# Fitting a nanobody to a greasy helical surface edged with charge

The target is a peptide maturation system acyl carrier-related protein from Dorea, possibly a single domain of it. Its site mixes leucines, isoleucines and aromatic rings with lysine and arginine. A binder has to cover the oily surface without crowding it or stranding polar groups away from water.

Target sequence: MEIEKKLEDIFRYVGIDFGVNEKLRGENLLGIKIGLKARDLLIIYLKIEKMFKIKIPEKAIVNGEFNTYWSILNIIKNEKGIK

Starting nanobody: QVQLQESGGGLVAAGGSLRLSCAASGNTPFLDLMGWYRQAPGKERELVASIALWVFTSYADSVKGRFTISRDNAKNTVYLAMASLKPEDTAVYYCAAFDSRLVSLDDLDGITYNYWGQGTQVTVSS

Predicted starting complex, target first:
């Protein structure tokens, strides 16, 4: 199971394809370069919890860790116990 | 079942401020997406501001920099702070909420608000 591949599928669902511009993975999802909205982040959040069978900690979200591809990937790996 | 109750509307002079509140009551410990819509006479209802989860906000371009959405999770209450009000902000303002417990997680393409309030009138005089 490739966590990165599944996460990229979730982003494609909301219209973001990192394959066309890999530097977007470090950009803030709500920022101008990506342009997602609050509703899109909710969709991503819900799909991650279902796909990976995890609970994203409230603390991670309120501390600003749910904001780029890389930081979200790190949350998923931490909740699954993967280095 | 959730009920949404708006308050804080009224008449205010242009350049003034108002703060709308929307209290959610009933069997709902947390609403995943809450928002404010408005409808002026003869116009379609439009999204003004939304807040997802605890912290993610979005605004219509026409209100950016003037309006602020926030929420108090302990009270199940969302707020819309409105500053620098203009006559074109005159409308009925509706609170709306989405509860993901009530929809299939496999069908999120059509996220629509599950609950709507009755609306509160905001009138901005010149």
């Amino acid at each position: 199971m490739e966590i990165e591949k599944k996460l990229e599928d979730i982003f494609r669902y909301v219209g973001i394809d990192f394959g066309v511009n890999e530097k977007l993975r470090g950009e803030n999802l709500l920022g101008i370069k990506i342009g997602l909205k609050a509703r899109d982040l909710l969709i991503i959040y819900l799909k991650i919890e279902k796909m990976f069978k995890i609970k994203i900690p409230e603390k991670a979200i309120v501390n600003g860790e749910f904001n780029t591809y890389w930081s979200i990937l790190n949350i998923i790996k931490n909740e699954k116990g993967i280095k | 079942q959730v009920q949404l109750q708006e308050s804080g509307g009224g008449l205010v002079a242009a350049g003034g401020s108002l703060r709308l509140s929307c209290a959610a009551s009933g069997n709902t410990p947390f609403l995943d997406l809450m928002g404010w819509y408005r409808q002026a006479p003869g116009k379609e209802r439009e999204l003004v501001a939304s807040i997802a989860l605890w912290v993610f906000t979005s605004y219509a371009d026409s209100v950016k920099g003037r309006f602020t959405i926030s929420r108090d999770n302990a009270k199940n209450t969302v707020y819309l702070a409105m500053a620098s009000l203009k006559p074109e902000d005159t409308a009925v303002y509706y609170c709306a909420a989405f509860d993901s417990r009530l929809v299939s997680l496999d069908d999120l393409d059509g996220i629509t608000y599950n609950y709507w309030g009755q609306g509160t009138q905001v009138t901005v005089s010149s």

Numbering runs sequentially along each chain, without an antibody scheme. All structures are computed, and each outcome reflects a structure prediction model's assessment of the interface, with nothing measured. Every round changes the baseline, the best design so far, and its changes are kept only if it comes out ahead. Changed residues always belong to the binder, and the residues they touch belong to the target.

## The loops over the helical face

Problem: In round 1, what follows from L53Y, S100W and L105Q? Binder Leu53 rests on the target's Leu42 and Tyr45, Ser100 on Leu46, and Leu105 on Leu46 and Lys50.

Solution: Predicted affinity decreases sharply, and the model cannot place the binder with confidence. Two new aromatic rings may crowd the helix, though no change is tested alone.

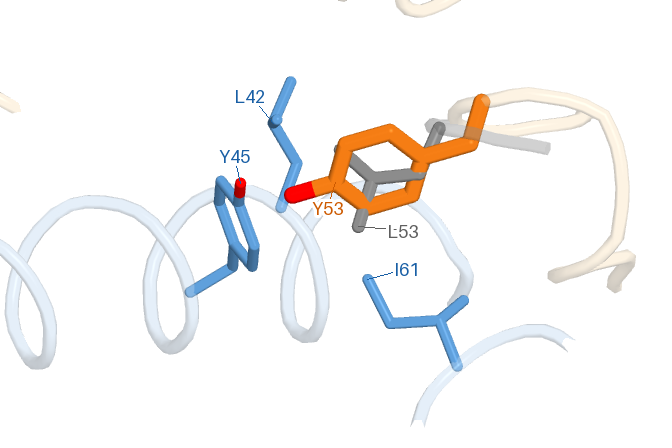
L53Y beside Leu42, Tyr45 and Ile61, with the old side chain gray, the new one orange and target residues blue. Dashes in these pictures mark polar contacts in a single prediction; some don't hold up in repeat predictions, and the text doesn't count them.

Problem: How do L33G, S58I and L105I fare in round 2? Leu33 grazes Leu42, and Leu105 lies against Leu46 and Lys50. Ser58 touches Lys37 and hydrogen-bonds to the backbone of Ala38.

Solution: The variant falls far behind in the prediction, with no reliable pose. Isoleucine has no hydroxyl to continue Ser58's bond, and glycine may loosen CDR1.

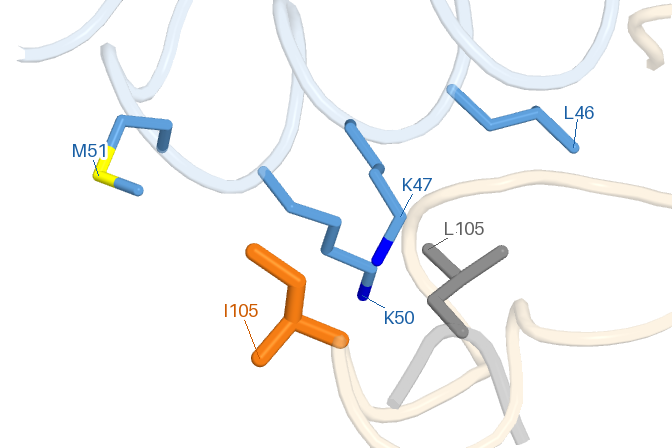
L105I near the target's Leu46, Lys47 and Lys50.

## The hydrophobic pocket and its rim

Problem: Round 3 pairs F56S with L105Y. Phe56 sits in a pocket formed by the target's Leu30, Ala38, Leu41, Ile61 and Phe66, while Leu105 covers Leu46 and Lys50. What happens?

Solution: Predicted affinity drops steeply and the docking becomes uncertain. Small, polar serine probably leaves the oily pocket unfilled.

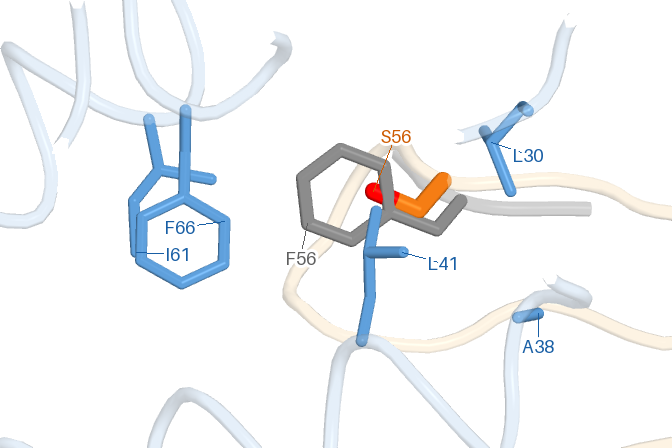
F56S among the target's Leu30, Ala38, Leu41, Ile61 and Phe66.

Problem: Round 4 tries V55L, F56I and S58G. Val55 touches Val62, Phe56 occupies the pocket, and Ser58 bonds to Ala38. How does CDR2 respond?

Solution: It comes out far behind in the prediction, without a dependable pose. Isoleucine is oily but branches next to the backbone, which may fit poorly here. Losing Ser58's hydroxyl could matter as much.

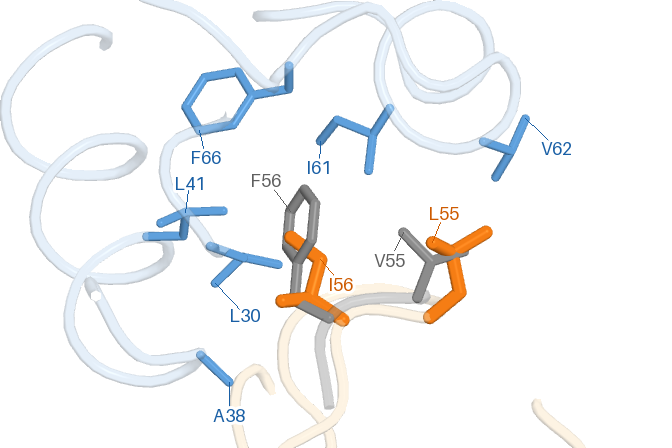
F56I and V55L near the target's Leu41, Ile61, Val62 and Phe66.

Problem: What do A52K, F56M and L108Y do in round 5? Ala52 lies against Ala38 and Phe56 in the pocket, while Leu108 only brushes Tyr13, Arg39, Ile43 and Lys47.

Solution: There is a large decrease in predicted affinity, and no trustworthy complex emerges. A long, charged lysine may not fit where alanine meets alanine, so methionine cannot be judged separately.

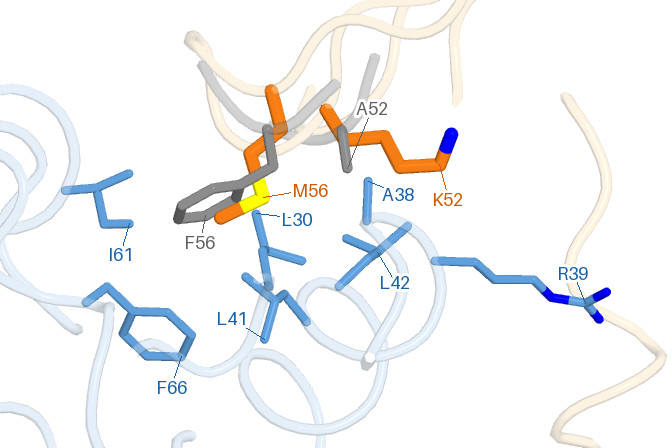
F56M and A52K near the target's Ala38, Leu41, Leu42 and Phe66.

Problem: Round 6 brings D32Y, F56K and D106S. Asp32 touches Leu42, Phe56 fills the pocket, and Asp106 forms a salt bridge with Lys50. Where does this lead?

Solution: The prediction puts it far behind and settles on no firm pose. Placing a charge among oily side chains and removing a salt bridge are both plausible costs.

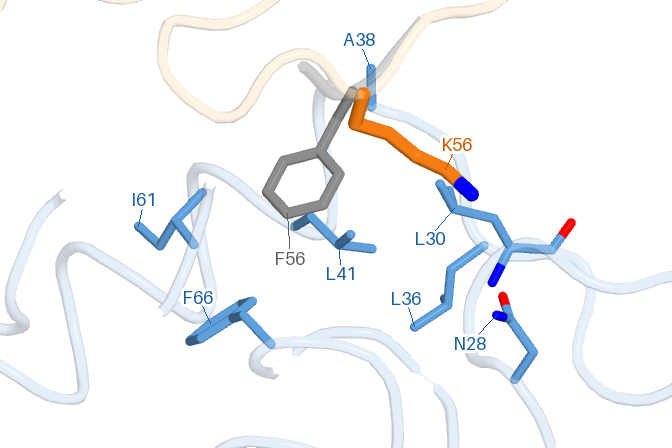
F56K, laid onto the earlier design's pose, near the target's Leu30, Leu41, Ile61 and Phe66.

## The contact around the target's Ala38

Problem: In round 7, how do S50R, S58A and L108G play out? Ser50 skims Ala38, Ser58 bonds to its backbone, and Leu108 lightly meets Tyr13, Arg39, Ile43 and Lys47.

Solution: Predicted affinity decreases greatly, leaving the binder's placement unresolved. Alanine loses the hydrogen bond, while arginine may be too large, and too positive, near the target's Lys37 and Arg39.

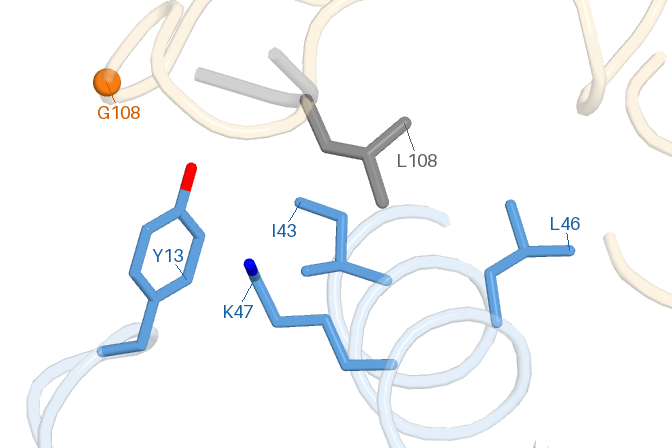
L108G, laid onto the earlier design's pose, near the target's Tyr13, Ile43, Leu46 and Lys47.

Problem: Round 8 combines S50R with S58T and F98N. Both serines meet Ala38, and Phe98 presses on Leu42. What is the result?

Solution: This too lands far behind in the prediction, with no convincing pose. Threonine keeps a hydroxyl, so the fault may lie with its extra methyl, with the arginine, or with losing Phe98's cover over Leu42.

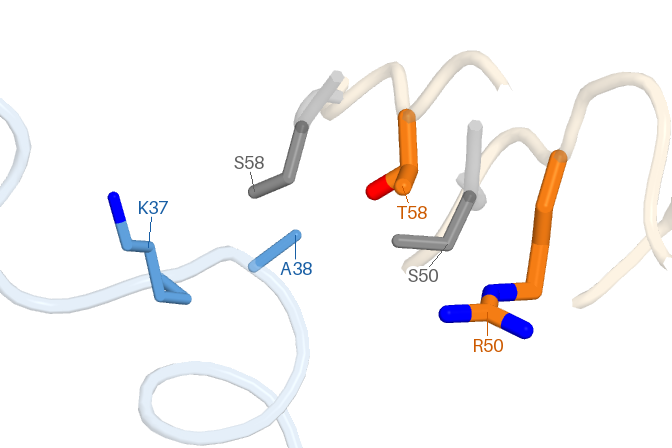
S58T and S50R beside the target's Lys37 and Ala38.

## The two ends of the site

Problem: What comes of W54I, T57V and L108E in round 9? Trp54 hydrogen-bonds to Glu58 and lies on it, Ile61 and Val62. Thr57 grazes Ala38, and Leu108 brushes Tyr13, Arg39, Ile43 and Lys47.

Solution: Predicted affinity decreases. Ile54 touches only Glu58, Val57 skims Leu30 and Ala38, and Glu108 just reaches Tyr13. Binder Val55 leaves Val62 and Asp109 loses its bonds to Tyr13, although Ile111 gains contacts with Arg39 and Leu42. Glutamate may suit the oily surface near Ile43 poorly, but the cause is not isolated.

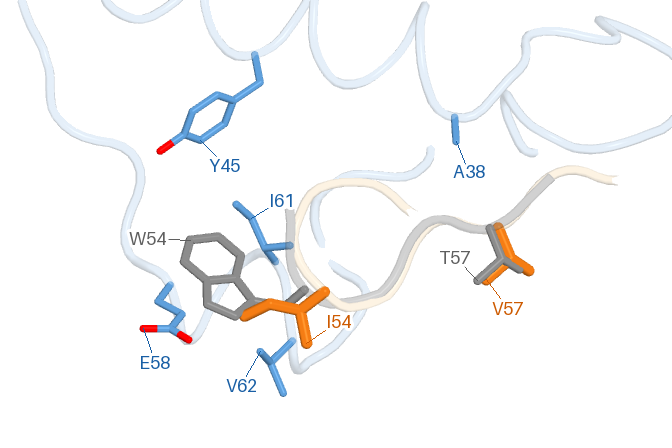
W54I and T57V near the target's Ala38, Glu58, Ile61 and Val62.

Problem: Round 10 tests D32N, L33F and D109S. Asp32 touches Leu42 and Leu33 grazes it. Asp109 bonds through its backbone to Tyr13 and Arg39, and its side chain also bonds to and rests on Tyr13. Which way does it go?

Solution: The variant comes out behind in the prediction. Asn32 stays on Leu42 and Phe33 settles against Arg39 and Leu42, but Ser109 keeps only the backbone bonds. Binder Trp54 and Ser58 also lose contacts. Serine may be too short to engage Tyr13 as aspartate does.

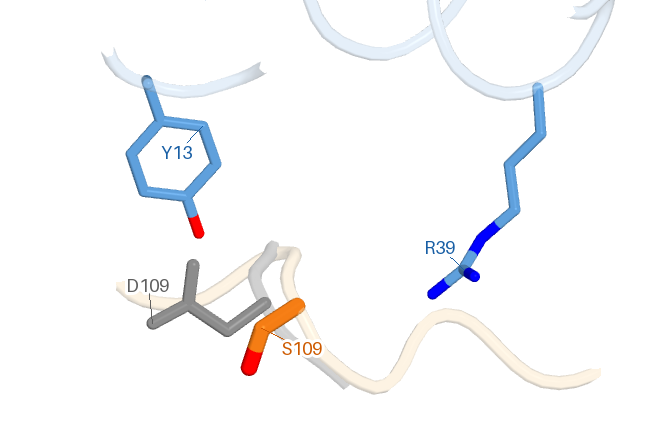
D109S beside the target's Tyr13 and Arg39.

Problem: And S100G, L105M and D109N, in round 11? Ser100 touches Leu46, Leu105 spans Leu46 and Lys50, and Asp109 bonds to Tyr13 and Arg39.

Solution: Here predicted affinity falls. Gly100 has no lasting contact, Met105 keeps both partners, and Asn109 holds Tyr13 but loses its backbone bonds. Binder Leu33 and Ile111 gain packing on Leu42, apparently too little to offset the losses.

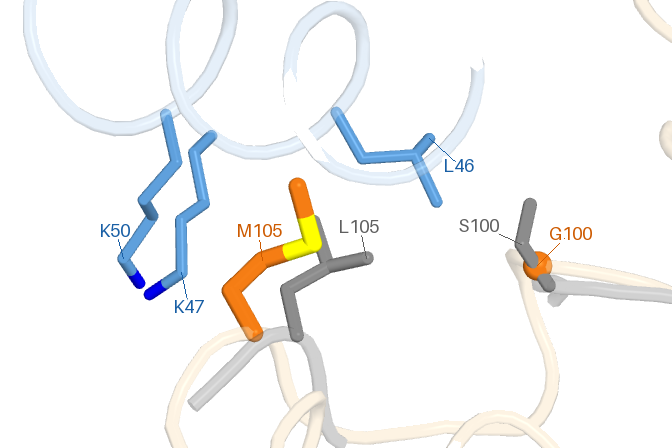
L105M and S100G near the target's Leu46, Lys47 and Lys50.

## The pocket and the neighboring helix

Problem: Round 12 joins F56S to S58N. Phe56 occupies the pocket, and Ser58 meets Lys37 and Ala38. What does the model find?

Solution: Predicted affinity decreases sharply, and no pose is credible. Both variants containing Ser56 behave this way, consistent with a pocket that needs a hydrophobic occupant.

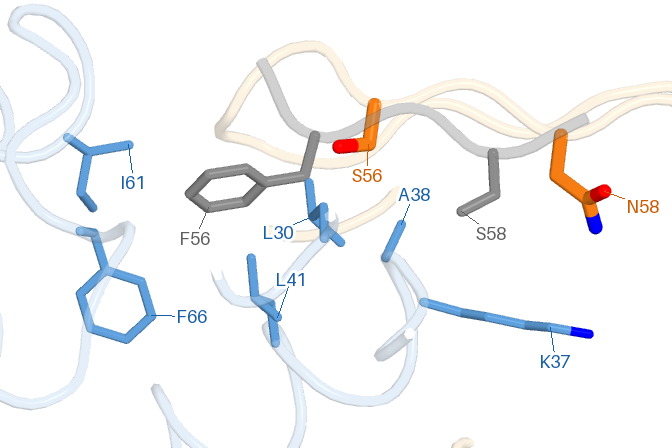
F56S and S58N near the target's Lys37, Ala38, Leu41 and Phe66.

Problem: What about F56L with L108I, in round 13? Phe56 contacts Leu30, Ala38, Leu41, Ile61 and Phe66, while Leu108 sits loosely by Tyr13, Arg39, Ile43 and Lys47.

Solution: The pair comes out ahead in the prediction and enters the baseline. Leu56 touches just Leu41 and Ile61, but Ile108 packs against Tyr13 and Ile43 and makes backbone bonds to Tyr13 and Arg39. Binder Val55 reaches Ile61, and Leu105 and Ile111 gain backbone bonds to Lys47 and Arg39 respectively, while Asp109 lets go of Tyr13. CDR3 may be better seated, with leucine oily enough for the pocket, but neither change can take sole credit.

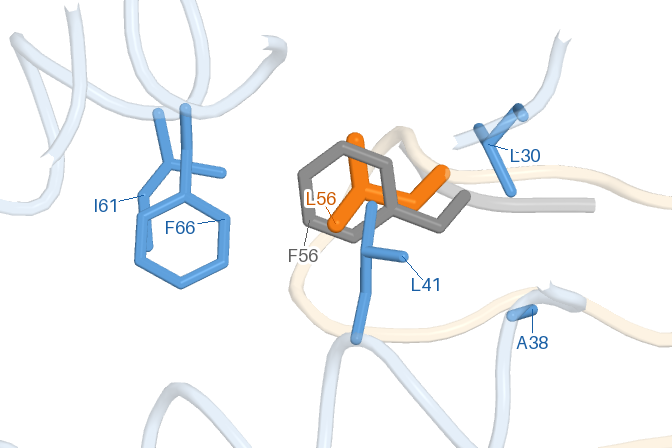
F56L among the target's Leu30, Ala38, Leu41, Ile61 and Phe66.

Problem: Round 14 applies S50N, L53R and W54N. Ser50 grazes Ala38, Leu53 now covers Leu42, Tyr45 and Ile61, and Trp54 lies on Glu58, Ile61 and Val62. How does it compare?

Solution: It trails far behind in the prediction, and the binder finds no assured position. Arginine at 53 is a likely culprit, since it puts charge against a hydrophobic patch.

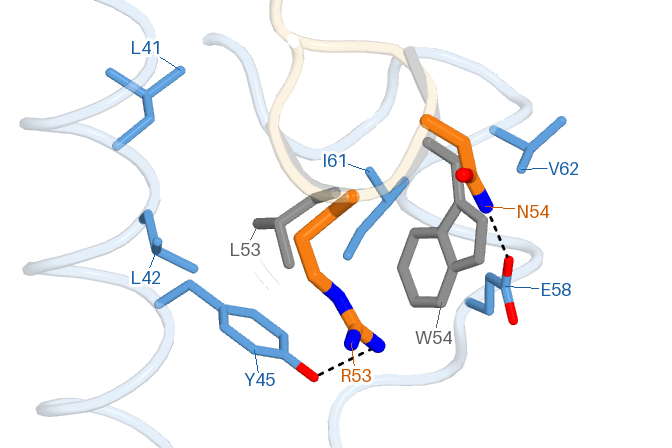
L53R and W54N near the target's Leu42, Tyr45, Glu58 and Ile61.

Problem: In round 15, what follows from D32Y, W54G and S100R? Asp32 touches Leu42, Trp54 rests on Glu58, Ile61 and Val62, and Ser100 meets Leu46.

Solution: Predicted affinity increases, and all three changes join the baseline. Tyr32 covers Leu42 and Leu46, and Arg100 stays on Leu46. Gly54 makes no steady contact and Val55 leaves Val62, so that edge looks dispensable. Tyrosine's ring and arginine's long stem plausibly shield the leucines better. D32Y also appears in round 6, suggesting that its companions cause that loss.

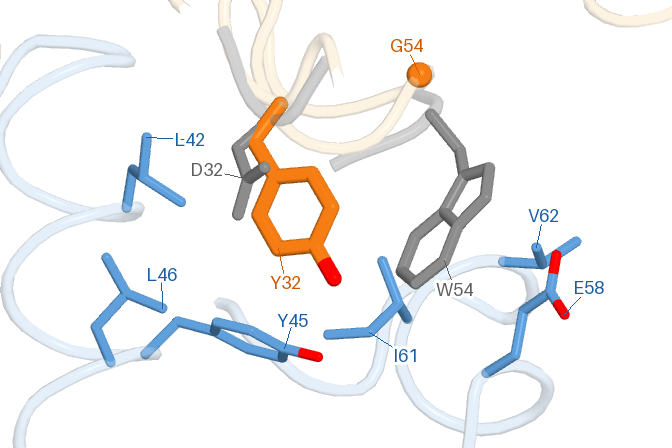
D32Y and W54G near the target's Leu42, Leu46, Glu58 and Val62.

Problem: Round 16 introduces S50Y, L53Y and Y59Q. Ser50 skims Ala38, Leu53 covers Leu42, Tyr45 and Ile61, and Tyr59 bonds through its backbone to Lys37. What is the effect?

Solution: A large decrease in predicted affinity follows, with the docking in doubt. Every enlargement tried at 50 or 53 accompanies such a loss, hinting that space is tight.

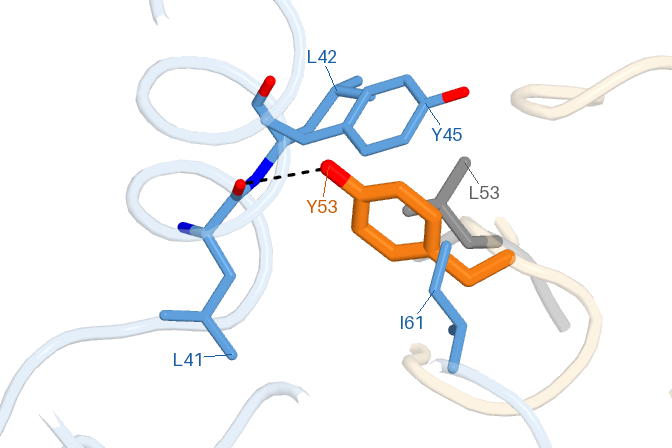
L53Y beside the target's Leu41, Leu42, Tyr45 and Ile61.

Problem: How do L33S and L56M fare in round 17? Leu33 by now rests on Ala38 and Arg39, and Leu56 on Leu41.

Solution: They come out far behind in the prediction, with no secure pose. Serine may strip hydrophobic support from CDR1, or flexible methionine may fit the pocket less well.

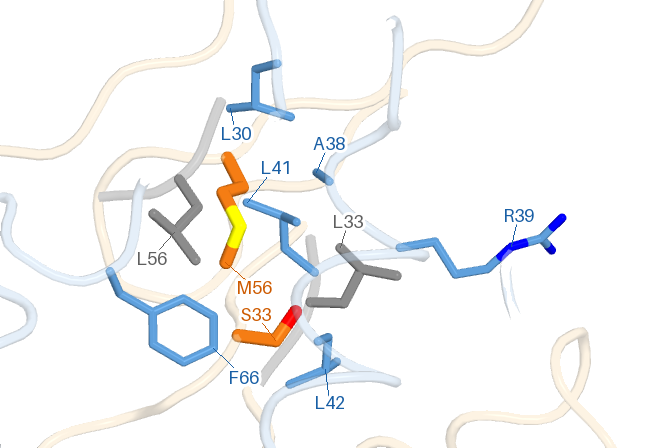
L56M and L33S near the target's Ala38, Arg39, Leu41 and Phe66.

## CDR3 along the charged edge

Problem: Round 18 makes V103L, L105D and G110R. Val103 and Gly110 have no lasting target contact, and Leu105 lies on Leu46 and Lys50. What changes?

Solution: Predicted affinity rises, and this becomes the baseline. Asp105 rests against Lys50 and makes a backbone bond to it, while Leu103 grazes Leu46 and Arg110 grazes Arg39. Negative charge near lysine may help, although Asp105 shows no salt bridge and the contacts explain the gain only partly.

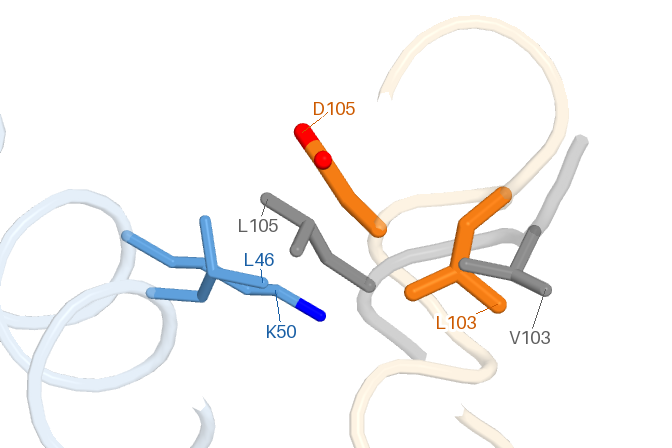
L105D and V103L beside the target's Leu46 and Lys50.

## What this target wants

The round 18 design is the overall best, far ahead of the start in the prediction and with a confidently modelled interface. It carries D32Y, W54G, F56L, S100R, V103L, L105D, L108I and G110R.

Final nanobody: QVQLQESGGGLVAAGGSLRLSCAASGNTPFLYLMGWYRQAPGKERELVASIALGVLTSYADSVKGRFTISRDNAKNTVYLAMASLKPEDTAVYYCAAFDRRLLSDDDIDRITYNYWGQGTQVTVSS

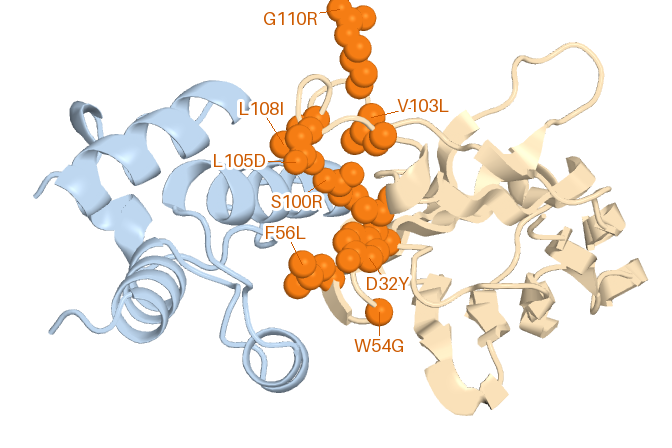
The final complex, with the target pale blue, the binder pale orange and side chains that differ from the start as orange spheres.

The predictions favor hydrophobic cover across the middle of the site. Binder Tyr32, Leu53, Phe98 and Ile111 surround the target's Leu42, Leu56 meets Leu30 and Leu41, and Ile108 lies along Ile43 and Leu46. Arg100 adds cover on Leu46, while position 54 needs no large side chain.

Around the target's Ala38, they favor keeping Leu33 and the small Ser50, Ala52 and Ser58, whose hydroxyl bonds to the target backbone. At the edges they favor aspartates: binder Asp105 and Asp106 at Lys50, and Asp109, again bonded to Tyr13 in the final design.

They weigh against polar or charged residues at 56, extra bulk at 50, 52 or 53, shrinking Leu33, and replacing Ser58 or Asp109. Because changes always come in groups, each of these preferences remains an inference.